# Side-chain variation in a minibinder against ribosomal protein bS6

The target was bS6 from Bacillota, a protein of the small ribosomal subunit. Its binding site was a face of β-sheet with adjoining loops, where hydrophobic side chains lay among charged ones.

Target sequence: MRKYETLFVLKPDLEKEAIEELVGKVKAVIEAAGEIEKVDEWGKRKLAYEIDKKYQEGFYVLVDFKAENSVLDALDHLYKINEQFIRSIVIKKEK

The binder, a 79-residue minibinder, met this face mainly through its third and fourth helices.

Starting sequence: SPSPMEVFRILIGASRREFVRVLRRFVNRITGGEVPLTDTEFELFFDIMRRNPGEAERYYYLFLEWVRLRLHRIRRERQ

Folding the sequences together gives this model.
């Protein structure tokens, strides 16, 4: 398994229960073929890139994990099909 | 002292090696060297920006936000 980080940003107007559900979906995708090392919910923050007229804020979550390569495609799919993820990135760590 | 946008303009036209050199220098400057990123991490980001040219600026600022969150985590854990 390789080490990764994913940063995802959720819509700013979500209720706590919806946030917990979406974070849970990300964790479930990872745990299908990997392990969560850390979940940091940084909360609502202003977007650094203010050219996006649709959103000025987002709910930021940073997840450290180890996983098989197949998890990357599954995360990409989750992030694409669910409009509540307004930004996302997966970064491969060198161990 | 270049701004984040000035750095972005340099990165857009840079080779892989120049991209990593320039971005590493900028990251080290804004974090005081407290967020040590590897060549692999910078090269992954080079690839993301090149594969997504219409979104390169968005990915660049998202990367900078990621670096800042890493810095906050490191400092918090030292306390």
């Amino acid at each position: 398994m390789r080490k990764y980080e994913t940063l995802f940003v959720l819509k700013p107007d979500l209720e706590k229960e919806a946030i917990e559900e979406l974070v849970g979906k990300v964790k479930a995708v990872i745990e299908a073929a990997g392990e969560i090392e850390k979940v940091d919910e940084w909360g609502k923050r202003k977007l650094a890139y203010e050219i996006d007229k649709k959103y000025q804020e987002g709910f930021y979550v940073l997840v450290d994990f180890k996983a098989e390569n197949s998890v990357l495609d599954a995360l990409d799919h989750l992030y694409k099909i669910n409009e509540q993820f307004i930004r996302s990135i997966v970064i491969k760590k060198e161990k | 002292s270049p701004s984040p946008m000035e750095v972005f303009r340099i990165l857009i036209g840079a080779s892989r090696r120049e991209f990593v050199r320039v971005l590493r220098r900028f990251v080290n400057r804004i974090t005081g060297g407290e967020v040590p990123l590897t060549d692999t991490e910078f090269e992954l980001f080079f690839d993301i920006m090149r594969r997504n040219p219409g979104e390169a600026e968005r990915y660049y600022y998202l990367f900078l936000e990621w670096v800042r969150l890493r810095l906050h985590r490191i400092r918090r854990e030292r306390q």

All structures and binding outcomes described here were computed rather than measured. Each mutant was made from, and compared with, the current lead, meaning the best design up to that point. Residues of bS6 are marked as target residues, and all others belong to the binder.

## The two helices across the sheet

With leucine in place of Glu65, predicted affinity for the target decreased. The glutamate, on helix 4, had rested against target Ala48 and Tyr60. The mutant could not be placed reliably on the target, so a preference for a polar side chain here was only an inference.

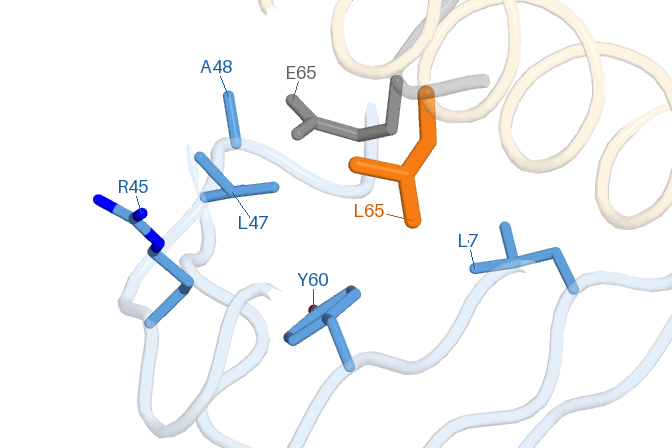
Leucine (orange) in place of Glu65 (gray), with target Leu7, Arg45, Leu47, Ala48 and Tyr60 in blue. Dashes in these pictures mark polar contacts in a single prediction; the discussion ignores those that don't recur across predictions.

Isoleucine in place of Phe45 left modelled binding about where it was. The phenylalanine, on helix 3, had only grazed target Ile89, and isoleucine made no lasting contact, while Arg58 gained a hydrogen bond to the backbone of target Ile86. Little seemed to depend on the ring.

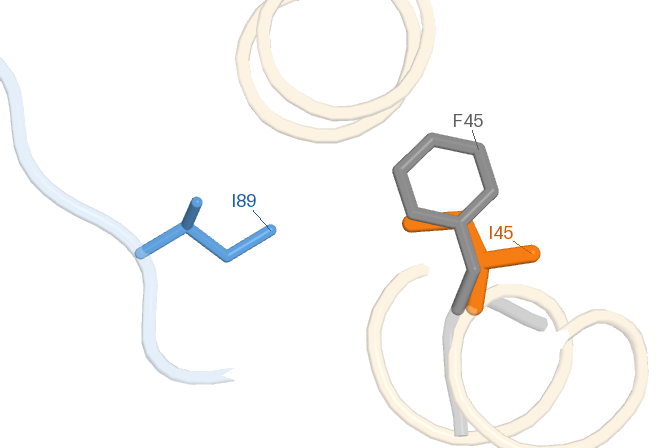
Isoleucine in place of Phe45, with target Ile89.

Following three mutations, threonine in place of Tyr59, lysine in place of Arg73 and alanine in place of Arg76, the binder was predicted to bind less tightly. Tyr59 had brushed target Ser88 and Ile89. Arg73 had formed salt bridges with target Glu5, Asp40 and Asp64, and Arg76 with target Asp40. Disruption of this network was a plausible cause, but the mutant had no dependable binding geometry, and no single mutation could be blamed.

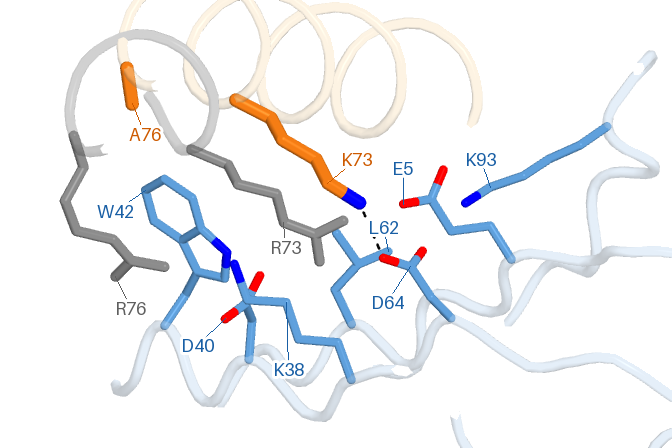
Lysine in place of Arg73 and alanine in place of Arg76, with target Glu5, Lys38, Asp40, Trp42 and Asp64.

When glutamate was introduced in place of Leu69, the computed verdict was impaired binding. The leucine had packed against target Leu7, Trp42 and Arg45. The mutant's position on the target was uncertain, but burying a carboxylate in this largely nonpolar spot would probably be costly. The starting design remained the current lead.

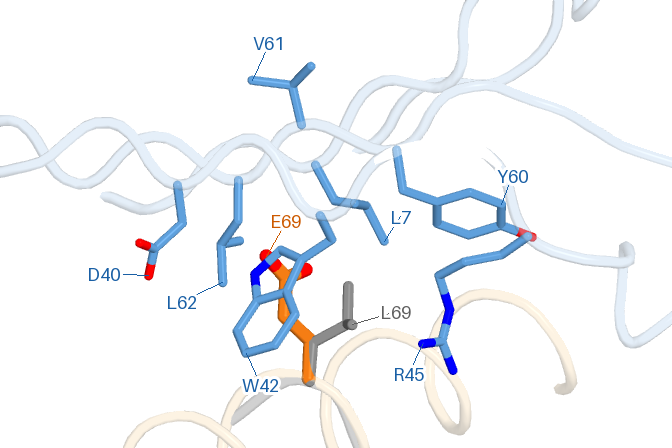
Glutamate in place of Leu69, overlaid on the earlier design's pose, with target Leu7, Trp42, Arg45 and Tyr60.

Where valine was put in place of Thr40, alanine in place of Arg58 and glutamate in place of His72, predicted affinity climbed. Val40 kept the threonine's packing against target Glu94 without its hydrogen bond. Ala58 removed a positive charge from beside target Arg87, and a backbone hydrogen bond to target Tyr49 replaced the arginine's packing there. Glu72 lay against target Trp42, as the histidine had, and added a salt bridge to target Arg45. Elsewhere, Arg73 lost its bridge to target Glu5 and gained contact with target Trp42. Better charge matching may have explained the gain, although no mutation was tested alone. All three were carried forward.

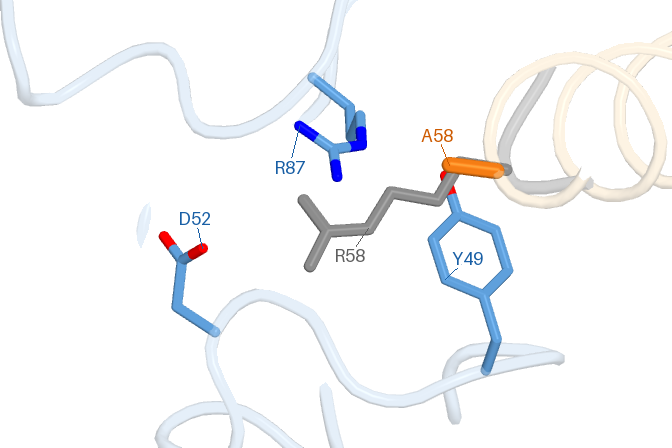
Alanine in place of Arg58, with target Tyr49, Asp52 and Arg87.

In the mutant with glutamine in place of Arg68, predicted recognition of the target improved over the current lead. The arginine had made no stable contact, whereas glutamine lightly touched target Arg45, and Glu65 gained a hydrogen bond to target Tyr60. That bond, or the removal of a positive charge near the target arginine, may have helped. Gln68 was retained.

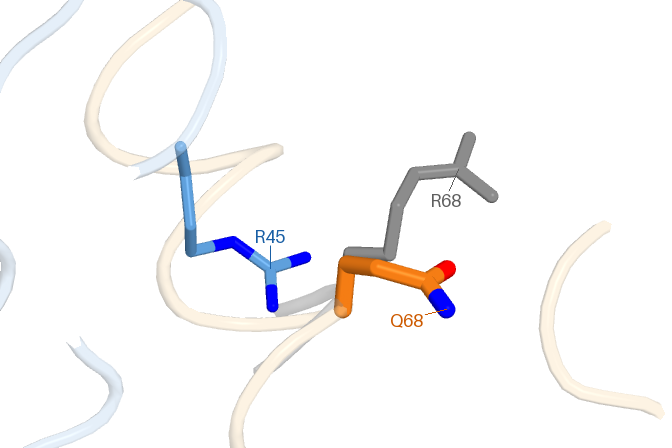
Glutamine in place of Arg68, with target Arg45.

## Helix 3 and the target's last strand

With aspartate in place of Glu41, predicted affinity fell sharply. In the current lead, the glutamate lay along target Lys93 and formed a salt bridge with it. Aspartate, one methylene shorter, lost both interactions and only skimmed target Lys92, although Arg73 regained its bridge to target Glu5. Since the charge was unchanged, reach appeared to be what mattered. Glu41 was kept.

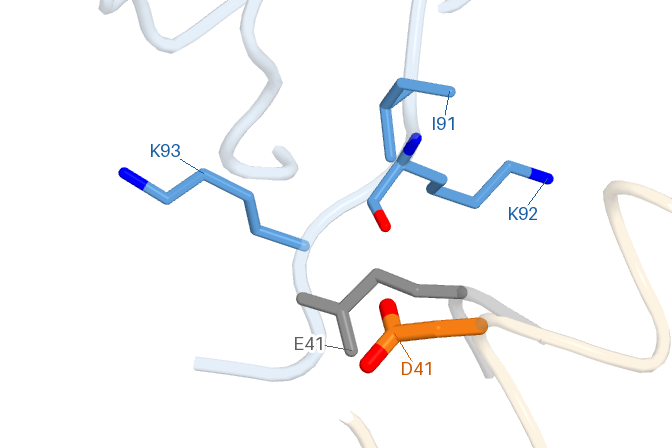
Aspartate in place of Glu41, with target Ile91, Lys92 and Lys93.

Serine in place of Leu44 produced a large favorable shift in modelled binding. Leucine had packed against target Ile91 and Lys92; serine kept the latter contact and hydrogen-bonded to that residue's backbone. Nearby, Val40 gained packing against target Lys93, and Glu41 against target Ile91, while losing its salt bridge to target Lys93. Satisfying a backbone group on the strand, together with this repacking, probably accounted for the gain. This mutant became the current lead.

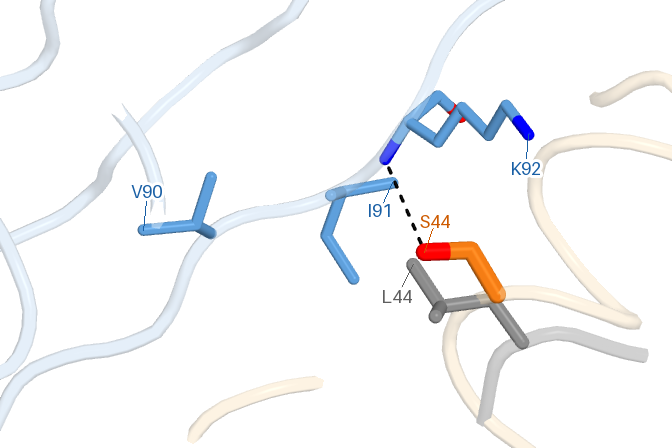
Serine in place of Leu44, with target Val90, Ile91 and Lys92.

## Along helix 4

Following the introduction of methionine in place of Glu57, the binder was expected to bind about as tightly as the current lead. Both side chains leaned on target Tyr49, suggesting that this loop contact did not need a charge.

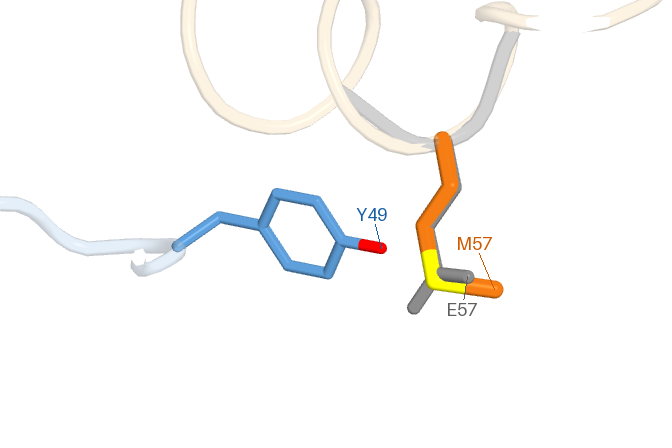
Methionine in place of Glu57, with target Tyr49.

When aspartate was introduced in place of Arg76, the computed verdict was essentially no change. In the current lead the arginine packed against target Trp42 but no longer bridged to target Asp40, and aspartate scarcely reached the ring. Tolerance of a charge reversal implied a peripheral role.

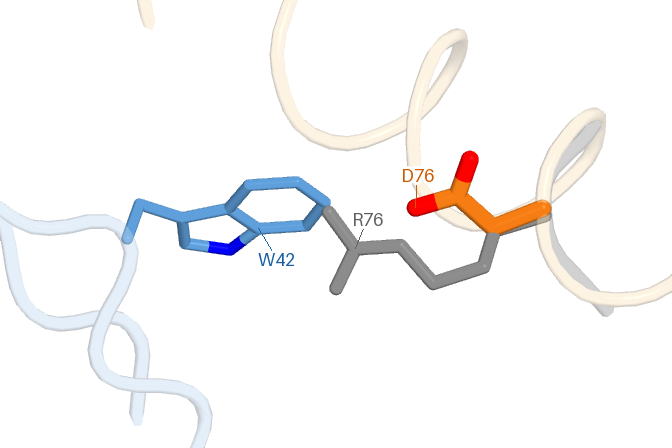
Aspartate in place of Arg76, with target Trp42.

Where phenylalanine was put in place of Leu62, glutamate in place of Arg70 and tyrosine in place of Arg73, predicted affinity declined. Phe62 kept the leucine's contacts with target Leu7, Arg87, Ser88 and Ile89 and added target Val9. Glu70, however, turned a salt bridge with target Glu5 into a meeting of like charges. Tyr73 hydrogen-bonded to target Lys38 but gave up the bridges to target Asp40 and Asp64, and Glu77 lost its bridge to that lysine. The lost ion pairs were the likeliest cause, though the three effects were not separated.

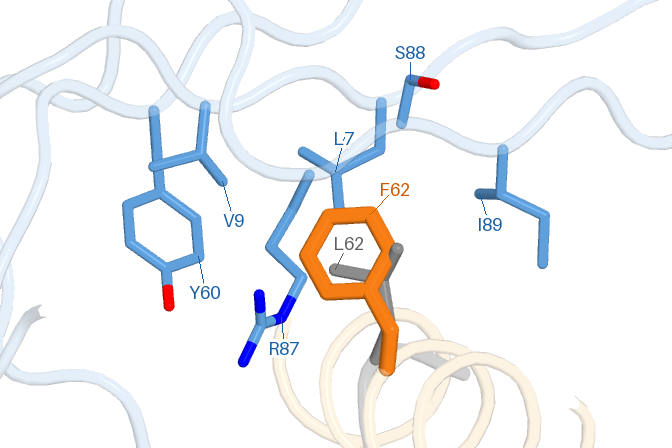
Phenylalanine in place of Leu62, with target Leu7, Val9, Arg87 and Ile89.

## Contacts around and within the central patch

In the mutant with isoleucine in place of Glu41, glutamine in place of Glu57 and leucine in place of Tyr59, predicted recognition roughly equalled that of the current lead. Each kept its predecessor's packing: Ile41 against target Ile91 and Lys93, Gln57 against target Tyr49, and Leu59 against target Ile89. Set beside the result for Asp41, this suggested that packing mattered more than negative charge at position 41.

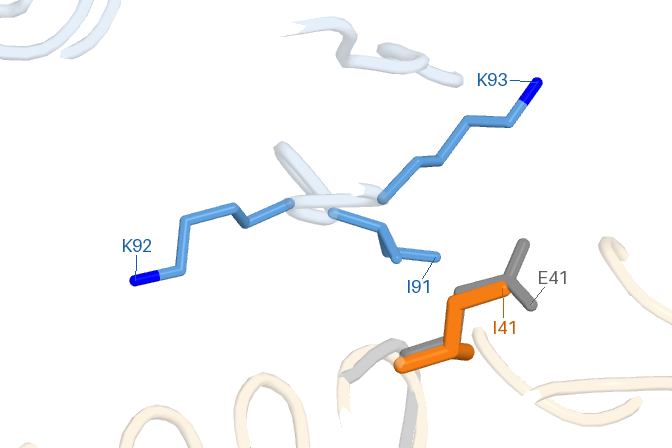
Isoleucine in place of Glu41, with target Ile91, Lys92 and Lys93.

With threonine in place of Ile48, predicted affinity stayed about level. Packing against target Ile89 gave way to a glancing contact with target Val90. The loss may have been tolerable because Phe45, Tyr59 and Leu62 also covered target Ile89.

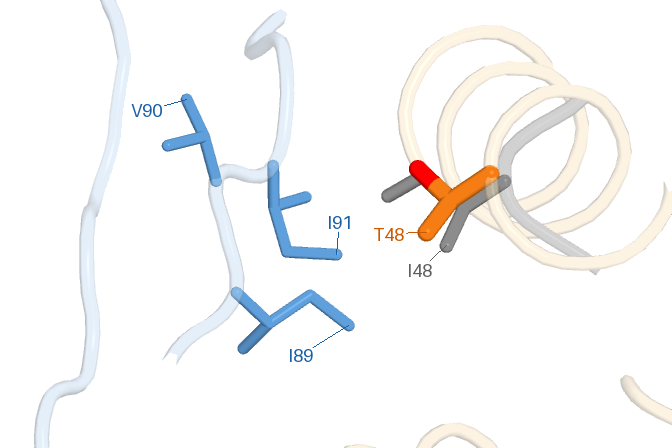
Threonine in place of Ile48, with target Ile89, Val90 and Ile91.

Aspartate in place of Glu77 left modelled binding much as it was. The shorter acid still formed the salt bridge with target Lys38, perhaps helped by the lysine's flexibility, and Arg73 picked up a bridge to target Glu5 without evident benefit.

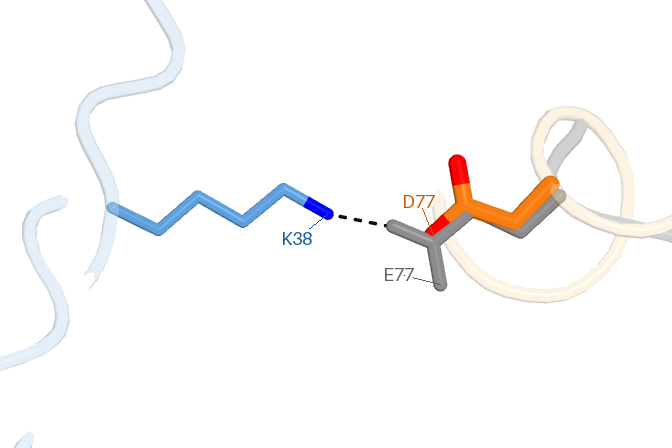
Aspartate in place of Glu77, with target Lys38.

Following the introduction of tyrosine in place of Phe42, glutamate in place of Ala58 and phenylalanine in place of Tyr61, the binder was predicted to hold the target about as tightly as before. Neither ring at position 42 made a persistent contact. Glu58 kept the alanine's packing against target Tyr49, reached target Ile51 and formed a salt bridge with target Arg87. Phe61 kept target Tyr49 but lost target Ala48. These effects may have been small, or may have cancelled.

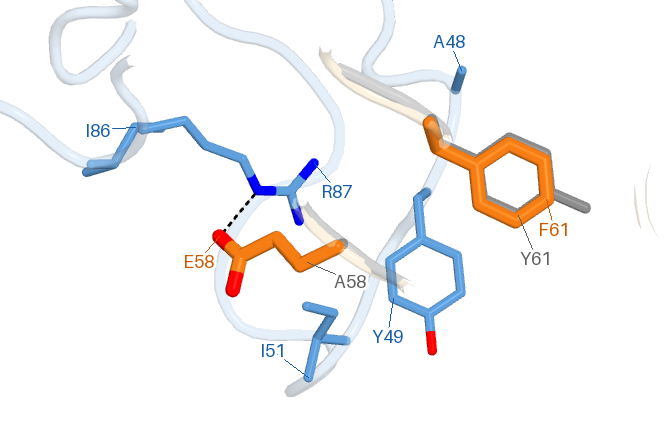
Glutamate in place of Ala58 and phenylalanine in place of Tyr61, with target Ala48, Tyr49, Ile51 and Arg87.

When histidine was introduced in place of Glu57, the prediction was for no appreciable change. It rested against target Tyr49 as glutamate, methionine and glutamine had, again suggesting a permissive position.

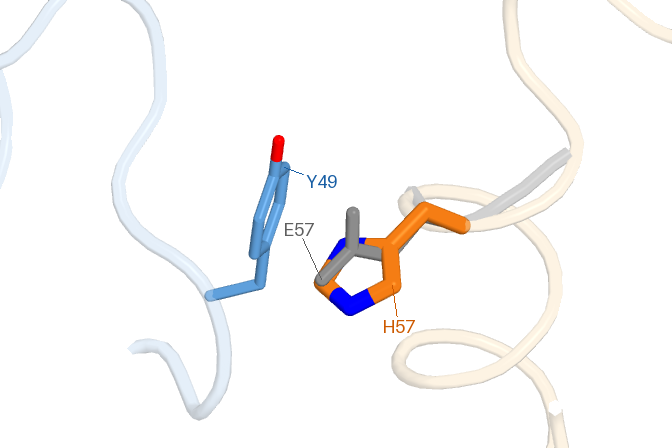
Histidine in place of Glu57, with target Tyr49.

Where tryptophan was put in place of Ser44, predicted affinity was preserved. The hydrogen bond to the backbone of target Lys92 was exchanged for one to the backbone of target Val90, and the indole spread over target Tyr4, Leu72, Ile91 and Lys92. Glu41 recovered its bridge to target Lys93, while Val40 lost contact with that lysine. Serine and tryptophan both offered a side-chain hydrogen bond that leucine could not, which pointed to bonding rather than size as the useful property.

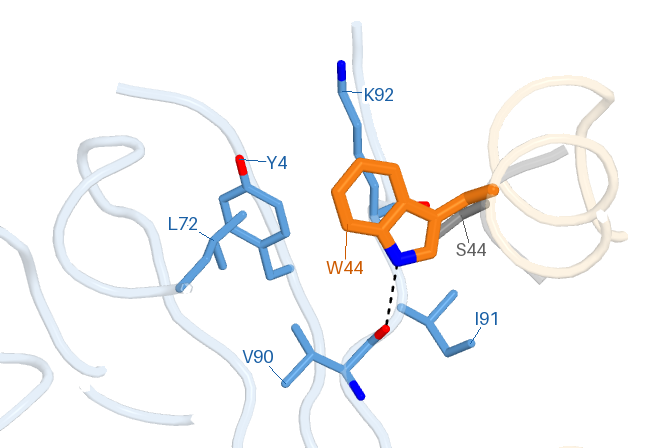
Tryptophan in place of Ser44, with target Tyr4, Leu72, Val90, Ile91 and Lys92.

In the mutant with histidine in place of Thr38, tyrosine in place of Ala58 and histidine in place of Trp66, predicted recognition was poorer than in the current lead. His38, in a loop, kept the contact with target Glu94. Tyr58 left target Tyr49 for target Ile51 and Arg87 and hydrogen-bonded to the backbone of target Ser88. His66 preserved the hydrogen bond to target Glu5 but lost the tryptophan's packing against target Leu7 and Ile91, and Tyr61 parted from target Ala48. New salt bridges from Glu65 and Arg73 did not compensate. Reduced hydrophobic cover at position 66 was a reasonable explanation, though that mutation was not isolated.

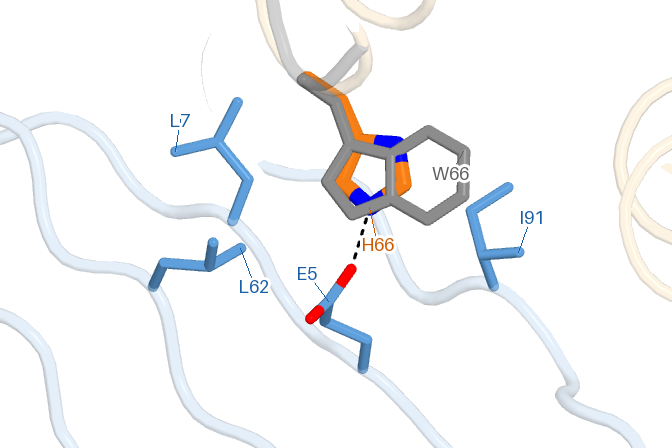
Histidine in place of Trp66, with target Glu5, Leu7, Leu62 and Ile91.

With glutamine in place of Val40, affinity was expected to remain about the same. Packing moved from target Lys92 and Lys93 to target Lys93 and Glu94, apparently an even trade at the target's C-terminal end.

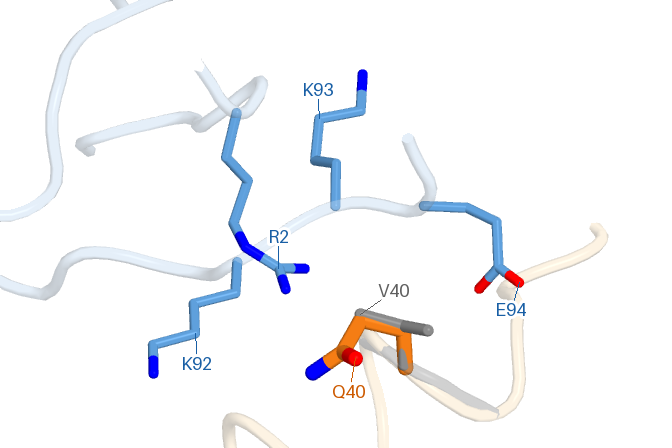
Glutamine in place of Val40, with target Arg2, Lys92, Lys93 and Glu94.

## The interface as a whole

The best design overall carried Val40, Ser44, Ala58, Gln68 and Glu72. It ranked far above the starting design in predicted binding, and its interface was modelled with confidence.

Final sequence: SPSPMEVFRILIGASRREFVRVLRRFVNRITGGEVPLTDVEFESFFDIMRRNPGEAEAYYYLFLEWVQLRLERIRRERQ

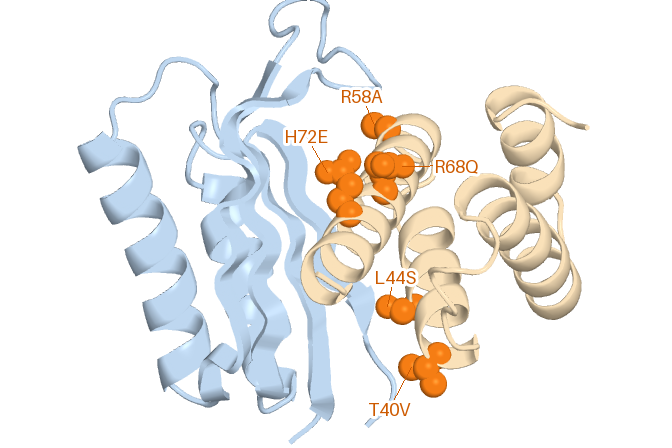
The final complex, with the target pale blue, the binder pale orange and side chains that differ from the start as orange spheres.

The predictions favored a binder whose helix 4 laid hydrophobic side chains, Leu62, Trp66 and Leu69, over target Leu7, Trp42, Ile89 and Ile91. Around that patch they favored complementary polar groups: Glu65 bonded to target Tyr60 and the backbone of target Ala48, Arg70 and Arg73 faced target Glu5, Asp40 and Asp64, and acids at positions 72 and 77 met target Arg45 and Lys38. The evidence for positions 58, 62, 66, 70, 72 and 73 came only from combined mutations. On helix 3, the predictions favored a side chain at position 44 able to hydrogen-bond to the target backbone, and one at position 41 able to pack against target Lys93. Positions 40, 45, 48, 57 and 76 tolerated the alternatives tried.

The choices to avoid, on these predictions, were aspartate at position 41, leucine at 44 or 65, glutamate at 69 and arginine at 68. Less certainly, they included arginine at 58 beside target Arg87, a smaller ring at 66, and loss of the arginines facing the target's acidic cluster.